# Nanobody recognition of a helical face on a thiamine-binding protein domain-containing protein

An arginine on one helix of the target offered a binder two kinds of surface: a charged tip for ion pairing and an aliphatic stem for packing. Nonpolar and charged side chains lay around it, and another helix contributed a tyrosine and nearby serines. The target was a thiamine-binding protein domain-containing protein, possibly a single domain of it, and the binder was a nanobody. All structures and binding effects described here were predicted by computation, and none was measured.

Target sequence: MINASVAIQVLPSVEGKDVIRVVDKVIQYLKSSGLNVYVGPFETTIEGEYDQLMEMVKRCQLICIEEGAPSVMSYVKISYRPEGGILTIDEKVTKHHQ

Starting nanobody: ELQLVESGGGLVQAGGSLTVSCAASGGTFEIYNMGWSRQAPGKERELVAAINPFGKTNYADTVKGRFTISRDNAKNTLYLQMNSLKPEDTAMYYCAKLLKGNTLGGAYWGQGTQVTVSG

Computed backbone of the complex, before any changes:
Amino acid sequence: MINASVAIQVLPSVEGKDVIRVVDKVIQYLKSSGLNVYVGPFETTIEGEYDQLMEMVKRCQLICIEEGAPSVMSYVKISYRPEGGILTIDEKVTKHHQ
Amino acid sequence: ELQLVESGGGLVQAGGSLTVSCAASGGTFEIYNMGWSRQAPGKERELVAAINPFGKTNYADTVKGRFTISRDNAKNTLYLQMNSLKPEDTAMYYCAKLLKGNTLGGAYWGQGTQVTVSG
Repeated sequence: MINASVAIQVLPSVEGKDVIRVVDKVIQYLKSSGLNVYVGPFETTIEGEYDQLMEMVKRCQLICIEEGAPSVMSYVKISYRPEGGILTIDEKVTKHHQ
Repeated sequence: ELQLVESGGGLVQAGGSLTVSCAASGGTFEIYNMGWSRQAPGKERELVAAINPFGKTNYADTVKGRFTISRDNAKNTLYLQMNSLKPEDTAMYYCAKLLKGNTLGGAYWGQGTQVTVSG
């Protein structure tokens, strides 16, 4: 059940182009979930079940540390609706075209 | 650093079943692709099963339908359930951390656990 959406940007404290490698590892982890994942220019958005998405947020930061970052800062946006679920993009578009 | 200790091997008759386990410590088990490899005497090491952090699995053709890999991220433990065992499954079984792309590029730790199928 899709009852949450998360946008996450990880900011690992690594030098130069190593940030690209570390962020790519995070993105590949998110894609490996099989959830609907949208990679944007600033952040990656995922839709799914709330508890799973929160666990994935944690793991994104752990990946950065495992890849050698001494620290990581993350920006996270969370939409959560436990009953009835969240509106998908398609549902929002249909609403605005009536 | 992730450390891996295999257990549960033993002697079993052909057609029988056995579960081997891998206890992980010293790292962040829940983010890794994990797998089981095996090596019979005089043979190359072979990846027999893999599982990603979300539970998606892959198997070597030689074990499909007979072996089941699973993981318990809360207990930092990897399992391999082996059913319908054959003498050709006799090997040392090793727990492994896998790189993306299903290779045995990661290190495995410990001595492995011996599975011997008689009969």

Residues are numbered sequentially along each chain, without an antibody numbering scheme. In the starting model, the binder's CDR1 loop lay along the helix bearing that arginine, R59. Binder T28 rested on target L62, and binder E30 formed salt bridges with target K58 and R59. Binder I31 lay against target R59, L62, I63 and E66, while binder Y32 hydrogen-bonded to E66. In CDR2, binder N52 hydrogen-bonded to the backbone of target S32, and binder P53 and F54 met target Y29.

Each trial was compared with the parent sequence, the best design up to that point. All mutations were in the binder.

## The CDR1 and CDR2 contacts

Trial 1 combined T28M, P53W and F54W, and the modelled interface deteriorated sharply. In the parent, these positions had touched target L62 and the patch formed by Y29, S32, S33 and M56. The variant could not be placed on the target with confidence. Adjacent tryptophans may have been too bulky for the patch, although no single mutation could be blamed.

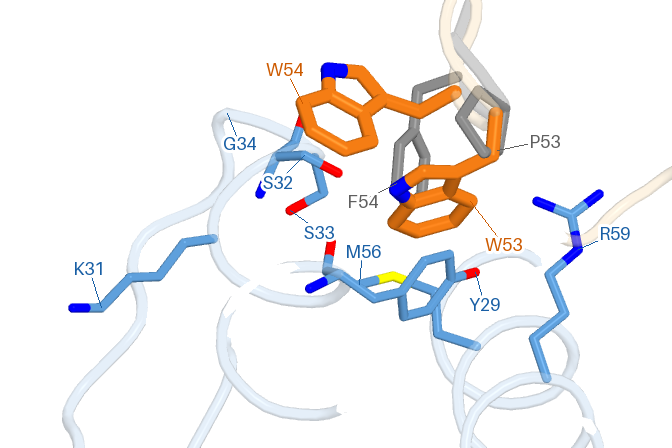
F54W and P53W laid onto the parent's pose near target Y29, S32, S33 and M56, with old side chains in gray, new ones in orange and target residues in blue. In every panel, a dashed line is a polar contact in that particular model; the text goes by what most predictions agree on, which may be fewer bonds.

Trial 2, P53S with T103S, was far inferior by the score. Binder P53 had leaned on target Y29, whereas T103 in CDR3 had no consistent partner. No reliable binding geometry emerged. The proline was the likelier source of the loss, since its ring can stack against an aromatic face in a way that serine cannot.

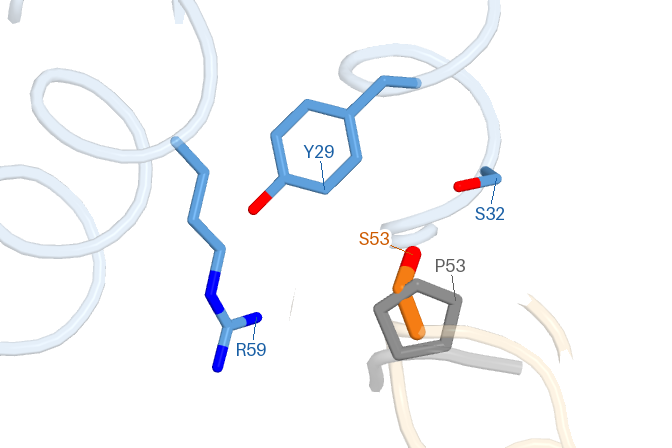
P53S laid onto the parent's pose, with target Y29, S32 and R59.

With I31V and F54Y in trial 3, the modelled interface deteriorated greatly. Binder I31 had fitted among target R59, L62, I63 and E66, and binder F54 had covered target Y29, S32, S33 and M56. Valine removed a carbon from the first contact, and tyrosine brought a hydroxyl to the second. Either might have spoiled a close fit, but the variant's position was too uncertain to tell.

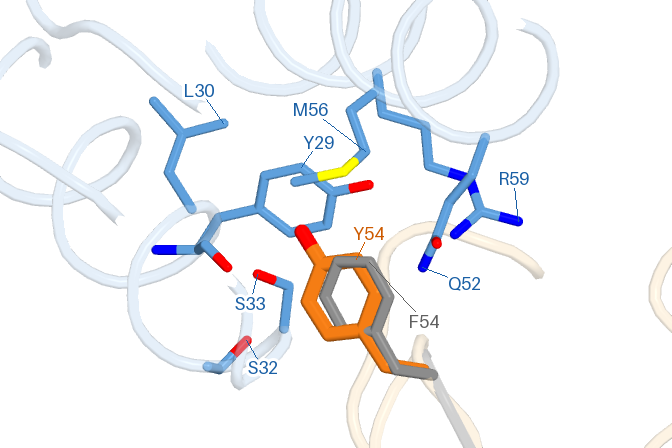
F54Y laid onto the parent's pose among target Y29, S32, S33, Q52 and M56.

Trial 4 made E30D alone and was inferior by the score. The glutamate had paired with target K58 and R59 and packed along R59, despite the like charge of target E55 nearby. Aspartate kept the charge but gave no dependable pose, suggesting that the reach of the side chain mattered too.

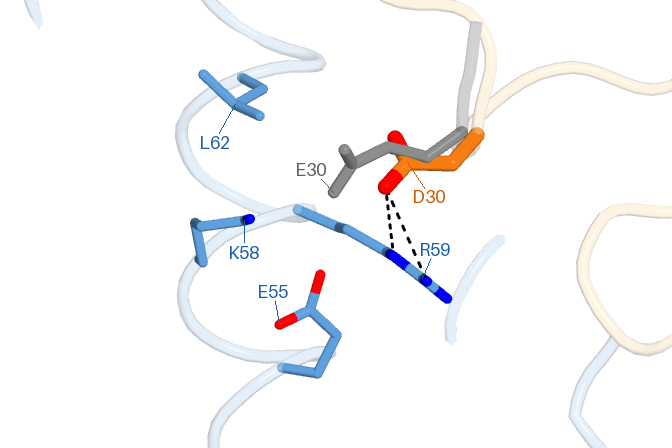
E30D beside target E55, K58, R59 and L62.

N52T, the sole mutation of trial 5, caused a large deterioration of the modelled interface. The asparagine had hydrogen-bonded to the backbone of target S32, and with threonine the complex was no longer well defined. A backbone partner has little freedom to adjust, so the shorter, branched side chain probably could not reproduce the bond.

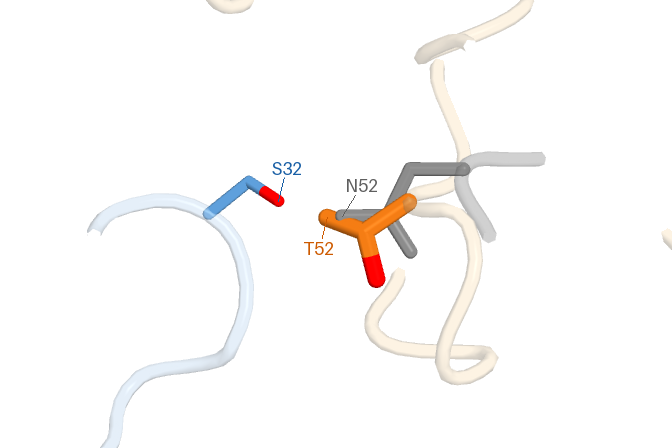
N52T beside target S32.

Trial 6 paired I31R with K100Y and proved much inferior by the score. Binder K100 had made no stable contact, but I31 had sat in the middle of the CDR1 interface. An arginine there would bring a long, positive side chain close to target K58 and R59. Repulsion and poor packing were plausible causes, though no trustworthy pose was available to support them.

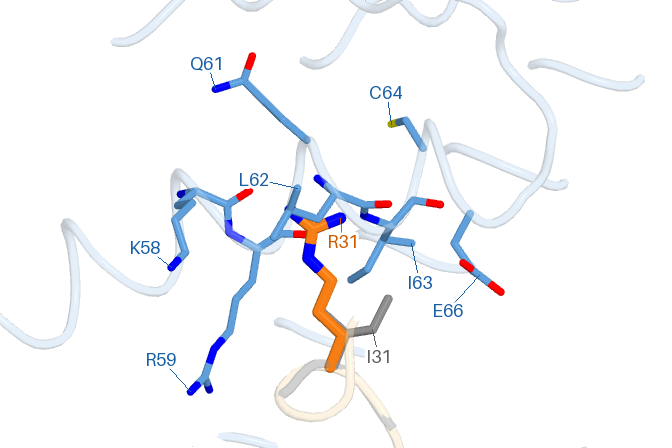
I31R laid onto the parent's pose near target K58, R59, L62, I63 and E66.

In trial 7, N52Y and F54Y made the modelled interface deteriorate severely. The compact amide that had bonded to target S32 became a large ring, and the ring against target Y29 and M56 gained a hydroxyl. The binder found no convincing placement, perhaps because CDR2 had become crowded as well as losing its hydrogen bond.

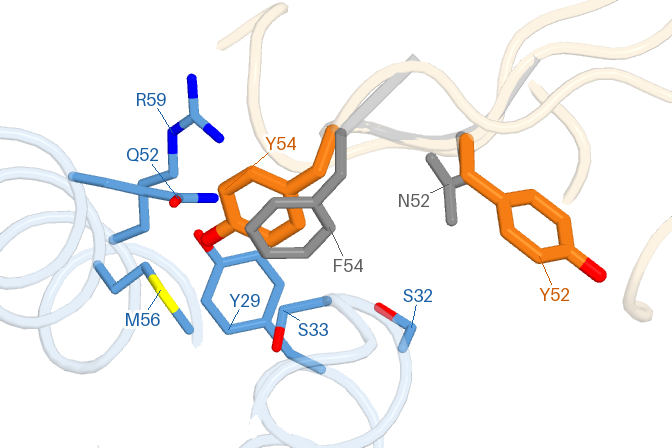
F54Y and N52Y laid onto the parent's pose, with target Y29, S32, S33 and M56.

Y32V, tested alone in trial 8, was far inferior by the score. Binder Y32 had both lain against target E66 and hydrogen-bonded to it. Valine has neither the length nor the hydroxyl for that role, which may explain why the prediction did not settle on a binding mode.

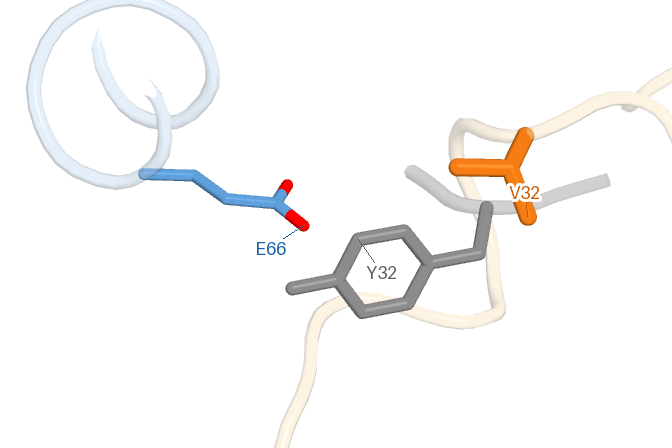
Y32V beside target E66.

Trial 9 isolated P53S, and the modelled interface deteriorated steeply. As in trial 2, the pose was unreliable, so T103S was not needed to produce a large loss. The proline's value probably came from its contact with target Y29, its restraint of the CDR2 backbone, or both.

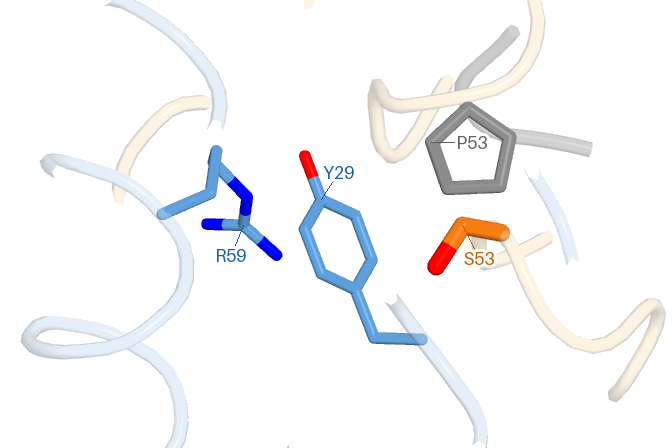
P53S with target Y29 and R59.

Trial 10 introduced Y32Q and F54Q, giving a variant greatly inferior by the score. The binder gave up the rings that had met target E66 and the Y29 patch, and its placement became uncertain. Glutamine can form hydrogen bonds, but a flexible polar chain was presumably a poor substitute for a broad, rigid surface.

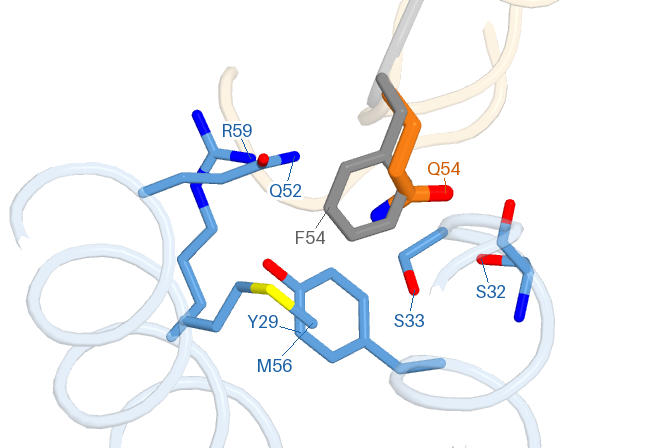
F54Q laid onto the parent's pose near target Y29, S32, S33 and M56.

E30W, Y32N and P53T came together in trial 11, and the modelled interface deteriorated heavily. They replaced the binder's partners for target K58 and R59, for E66 and for Y29, respectively. No credible pose remained, and the individual effects could not be separated. The starting nanobody was still the parent sequence.

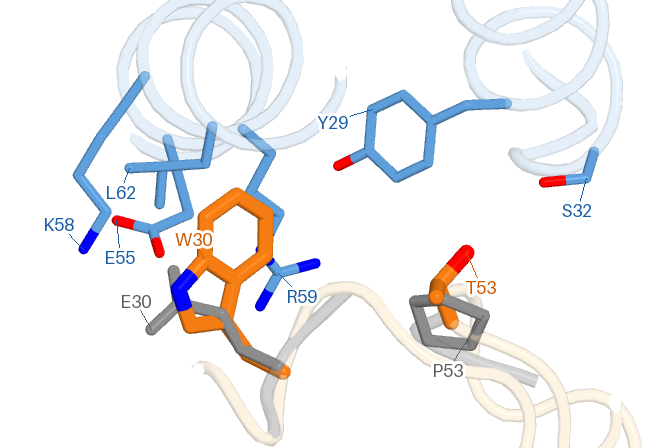
E30W and P53T laid onto the parent's pose, with target Y29, E55, K58 and R59.

## CDR3 and the target surface around K25 and Y29

Trial 12 combined L99D and K100Y, and the modelled interface improved. Neither original residue had held a persistent contact. The new Y100 lay against target K25 and Q28, while D99 had no steady partner in this model. The added packing was a plausible cause, although the aspartate might also have helped by making the loop more negative near target K25. The presence of K100Y here also pointed to I31R as the likelier problem in trial 6. Both mutations entered the parent sequence.

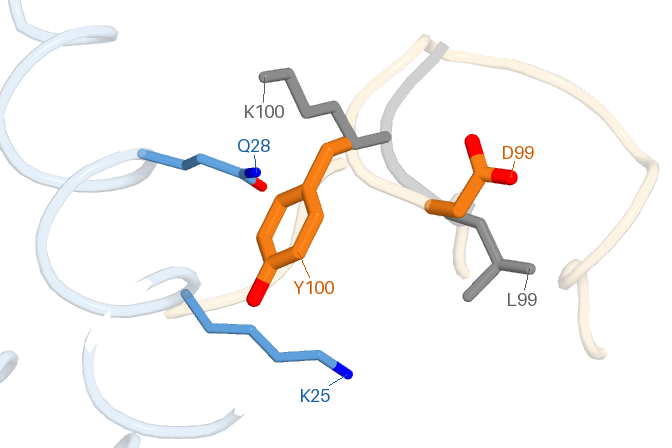
K100Y and L99D with target K25 and Q28.

Trial 13 added E30D and F54Y to this parent and was far inferior by the score. The acid facing target K58 and R59 was shortened, the ring on the Y29 patch became more polar, and confidence in the pose was lost. E30D alone had cost less in the earlier parent, which suggested that F54Y carried a penalty of its own.

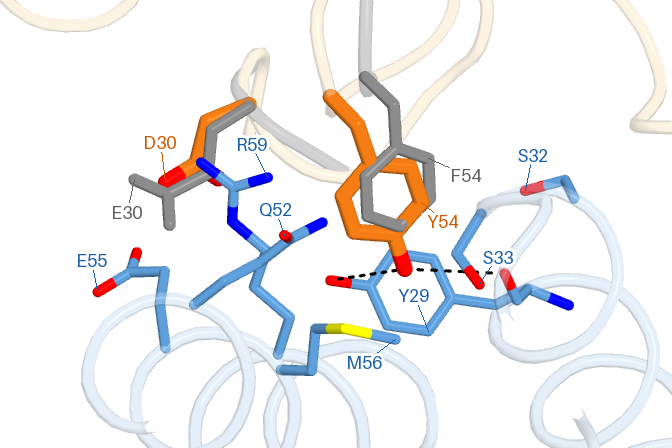
F54Y and E30D near target Y29, S33, E55, M56 and R59.

## The target's R59 helix and the rim of the site

Trial 14 made the single mutation T28I and was superior by the score. In the current parent, binder T28 had touched target L62 and E66 and hydrogen-bonded to E66. Isoleucine kept only the L62 contact, while binder K97 gained a salt bridge with E66. A larger nonpolar side chain probably suited the leucine, and may have left the glutamate free to pair with the lysine. T28I was carried forward.

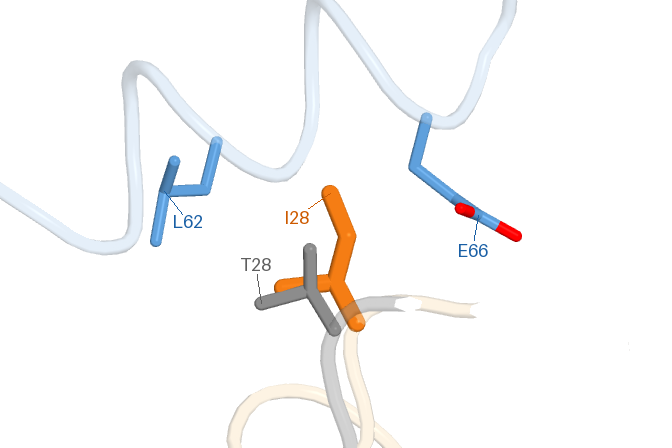
T28I beside target L62 and E66.

With E30D, K56I and Y100K in trial 15, the modelled interface deteriorated. Binder D30 kept the salt bridge to target R59 and stayed near E55, but lost the bridge to K58 and the packing on R59, consistent with insufficient reach. Binder position 56 only grazed target S32, S33 and G34, as either lysine or isoleucine. Y100K gave up the parent's contacts with target K25, Q28 and Y29. The loss could not be assigned to one mutation, and the parent sequence was retained.

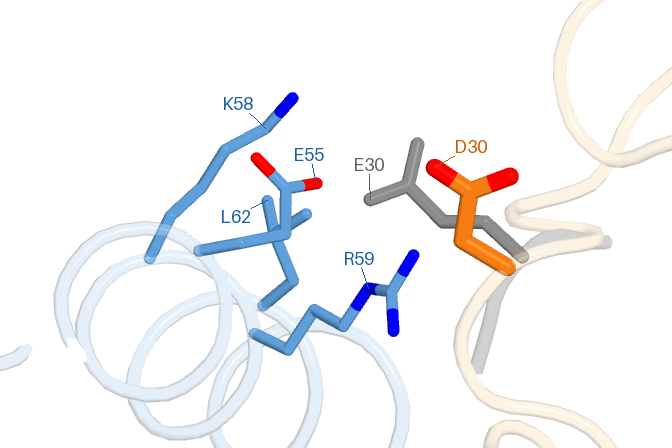
E30D with target E55, K58, R59 and L62.

Trial 16 brought together K56R, Y100K and G105E, and the modelled interface improved. Binder R56 brushed target S32, S33 and G34 as the lysine had, position 105 made no lasting contact before or after, and K100 again lacked the tyrosine's packing. These contacts did not explain the gain. The result did show that Y100 was dispensable in this setting, making E30D a stronger suspect in trial 15. All three mutations were kept.

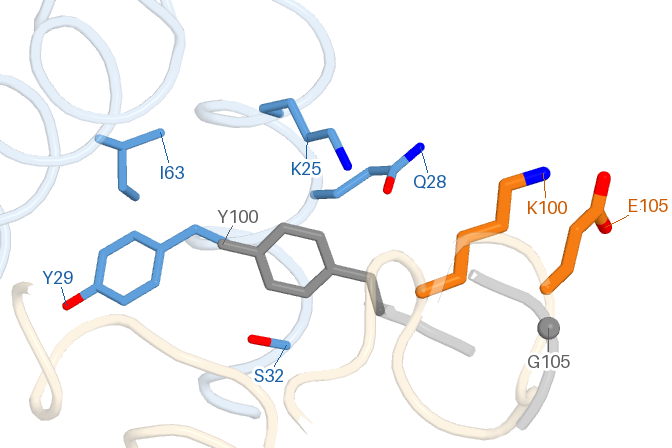
Y100K and G105E with target K25, Q28, Y29, S32 and I63.

## The interface as a whole

The design from trial 16 was the best overall and far superior to the start by the score. It carried T28I, K56R, L99D and G105E, with position 100 back at its original lysine.

Final nanobody: ELQLVESGGGLVQAGGSLTVSCAASGGIFEIYNMGWSRQAPGKERELVAAINPFGRTNYADTVKGRFTISRDNAKNTLYLQMNSLKPEDTAMYYCAKLDKGNTLEGAYWGQGTQVTVSG

Its complex was predicted with confidence and preserved the starting CDR1 and CDR2 contacts. In CDR3, binder K97 paired with target E66. Binder D99, which had no partner when first introduced, engaged target K25 through a salt bridge and a backbone hydrogen bond.

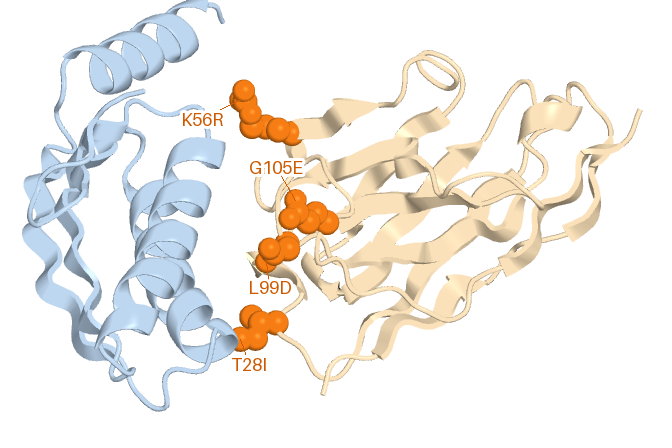
The whole final complex, with the target in pale blue, the binder in pale orange and the side chains that differ from the start as orange spheres.

Along the target's R59 helix, the predictions favored nonpolar packing flanked by well-placed polar groups. This meant isoleucines at binder positions 28 and 31 against target L62, a glutamate at 30 long enough to reach target K58 and R59, and binder Y32 and K97 as partners for target E66. On the Y29 helix, they favored a compact amide at binder position 52, proline at 53, phenylalanine at 54 and an acid at 99 facing target K25. The evidence was most direct for binder positions 28, 30, 32, 52 and 53, which were mutated alone. Positions 31, 54 and 99 changed only in combinations, and 97 was never varied.

The predictions disfavored shortening binder E30, removing the ring of Y32 and replacing N52 or P53. Every variant that altered I31, or put a larger or more polar residue in place of F54, also fared worse. Predicted binding was best served by keeping this core intact and varying its rim, at binder position 28 and in CDR3.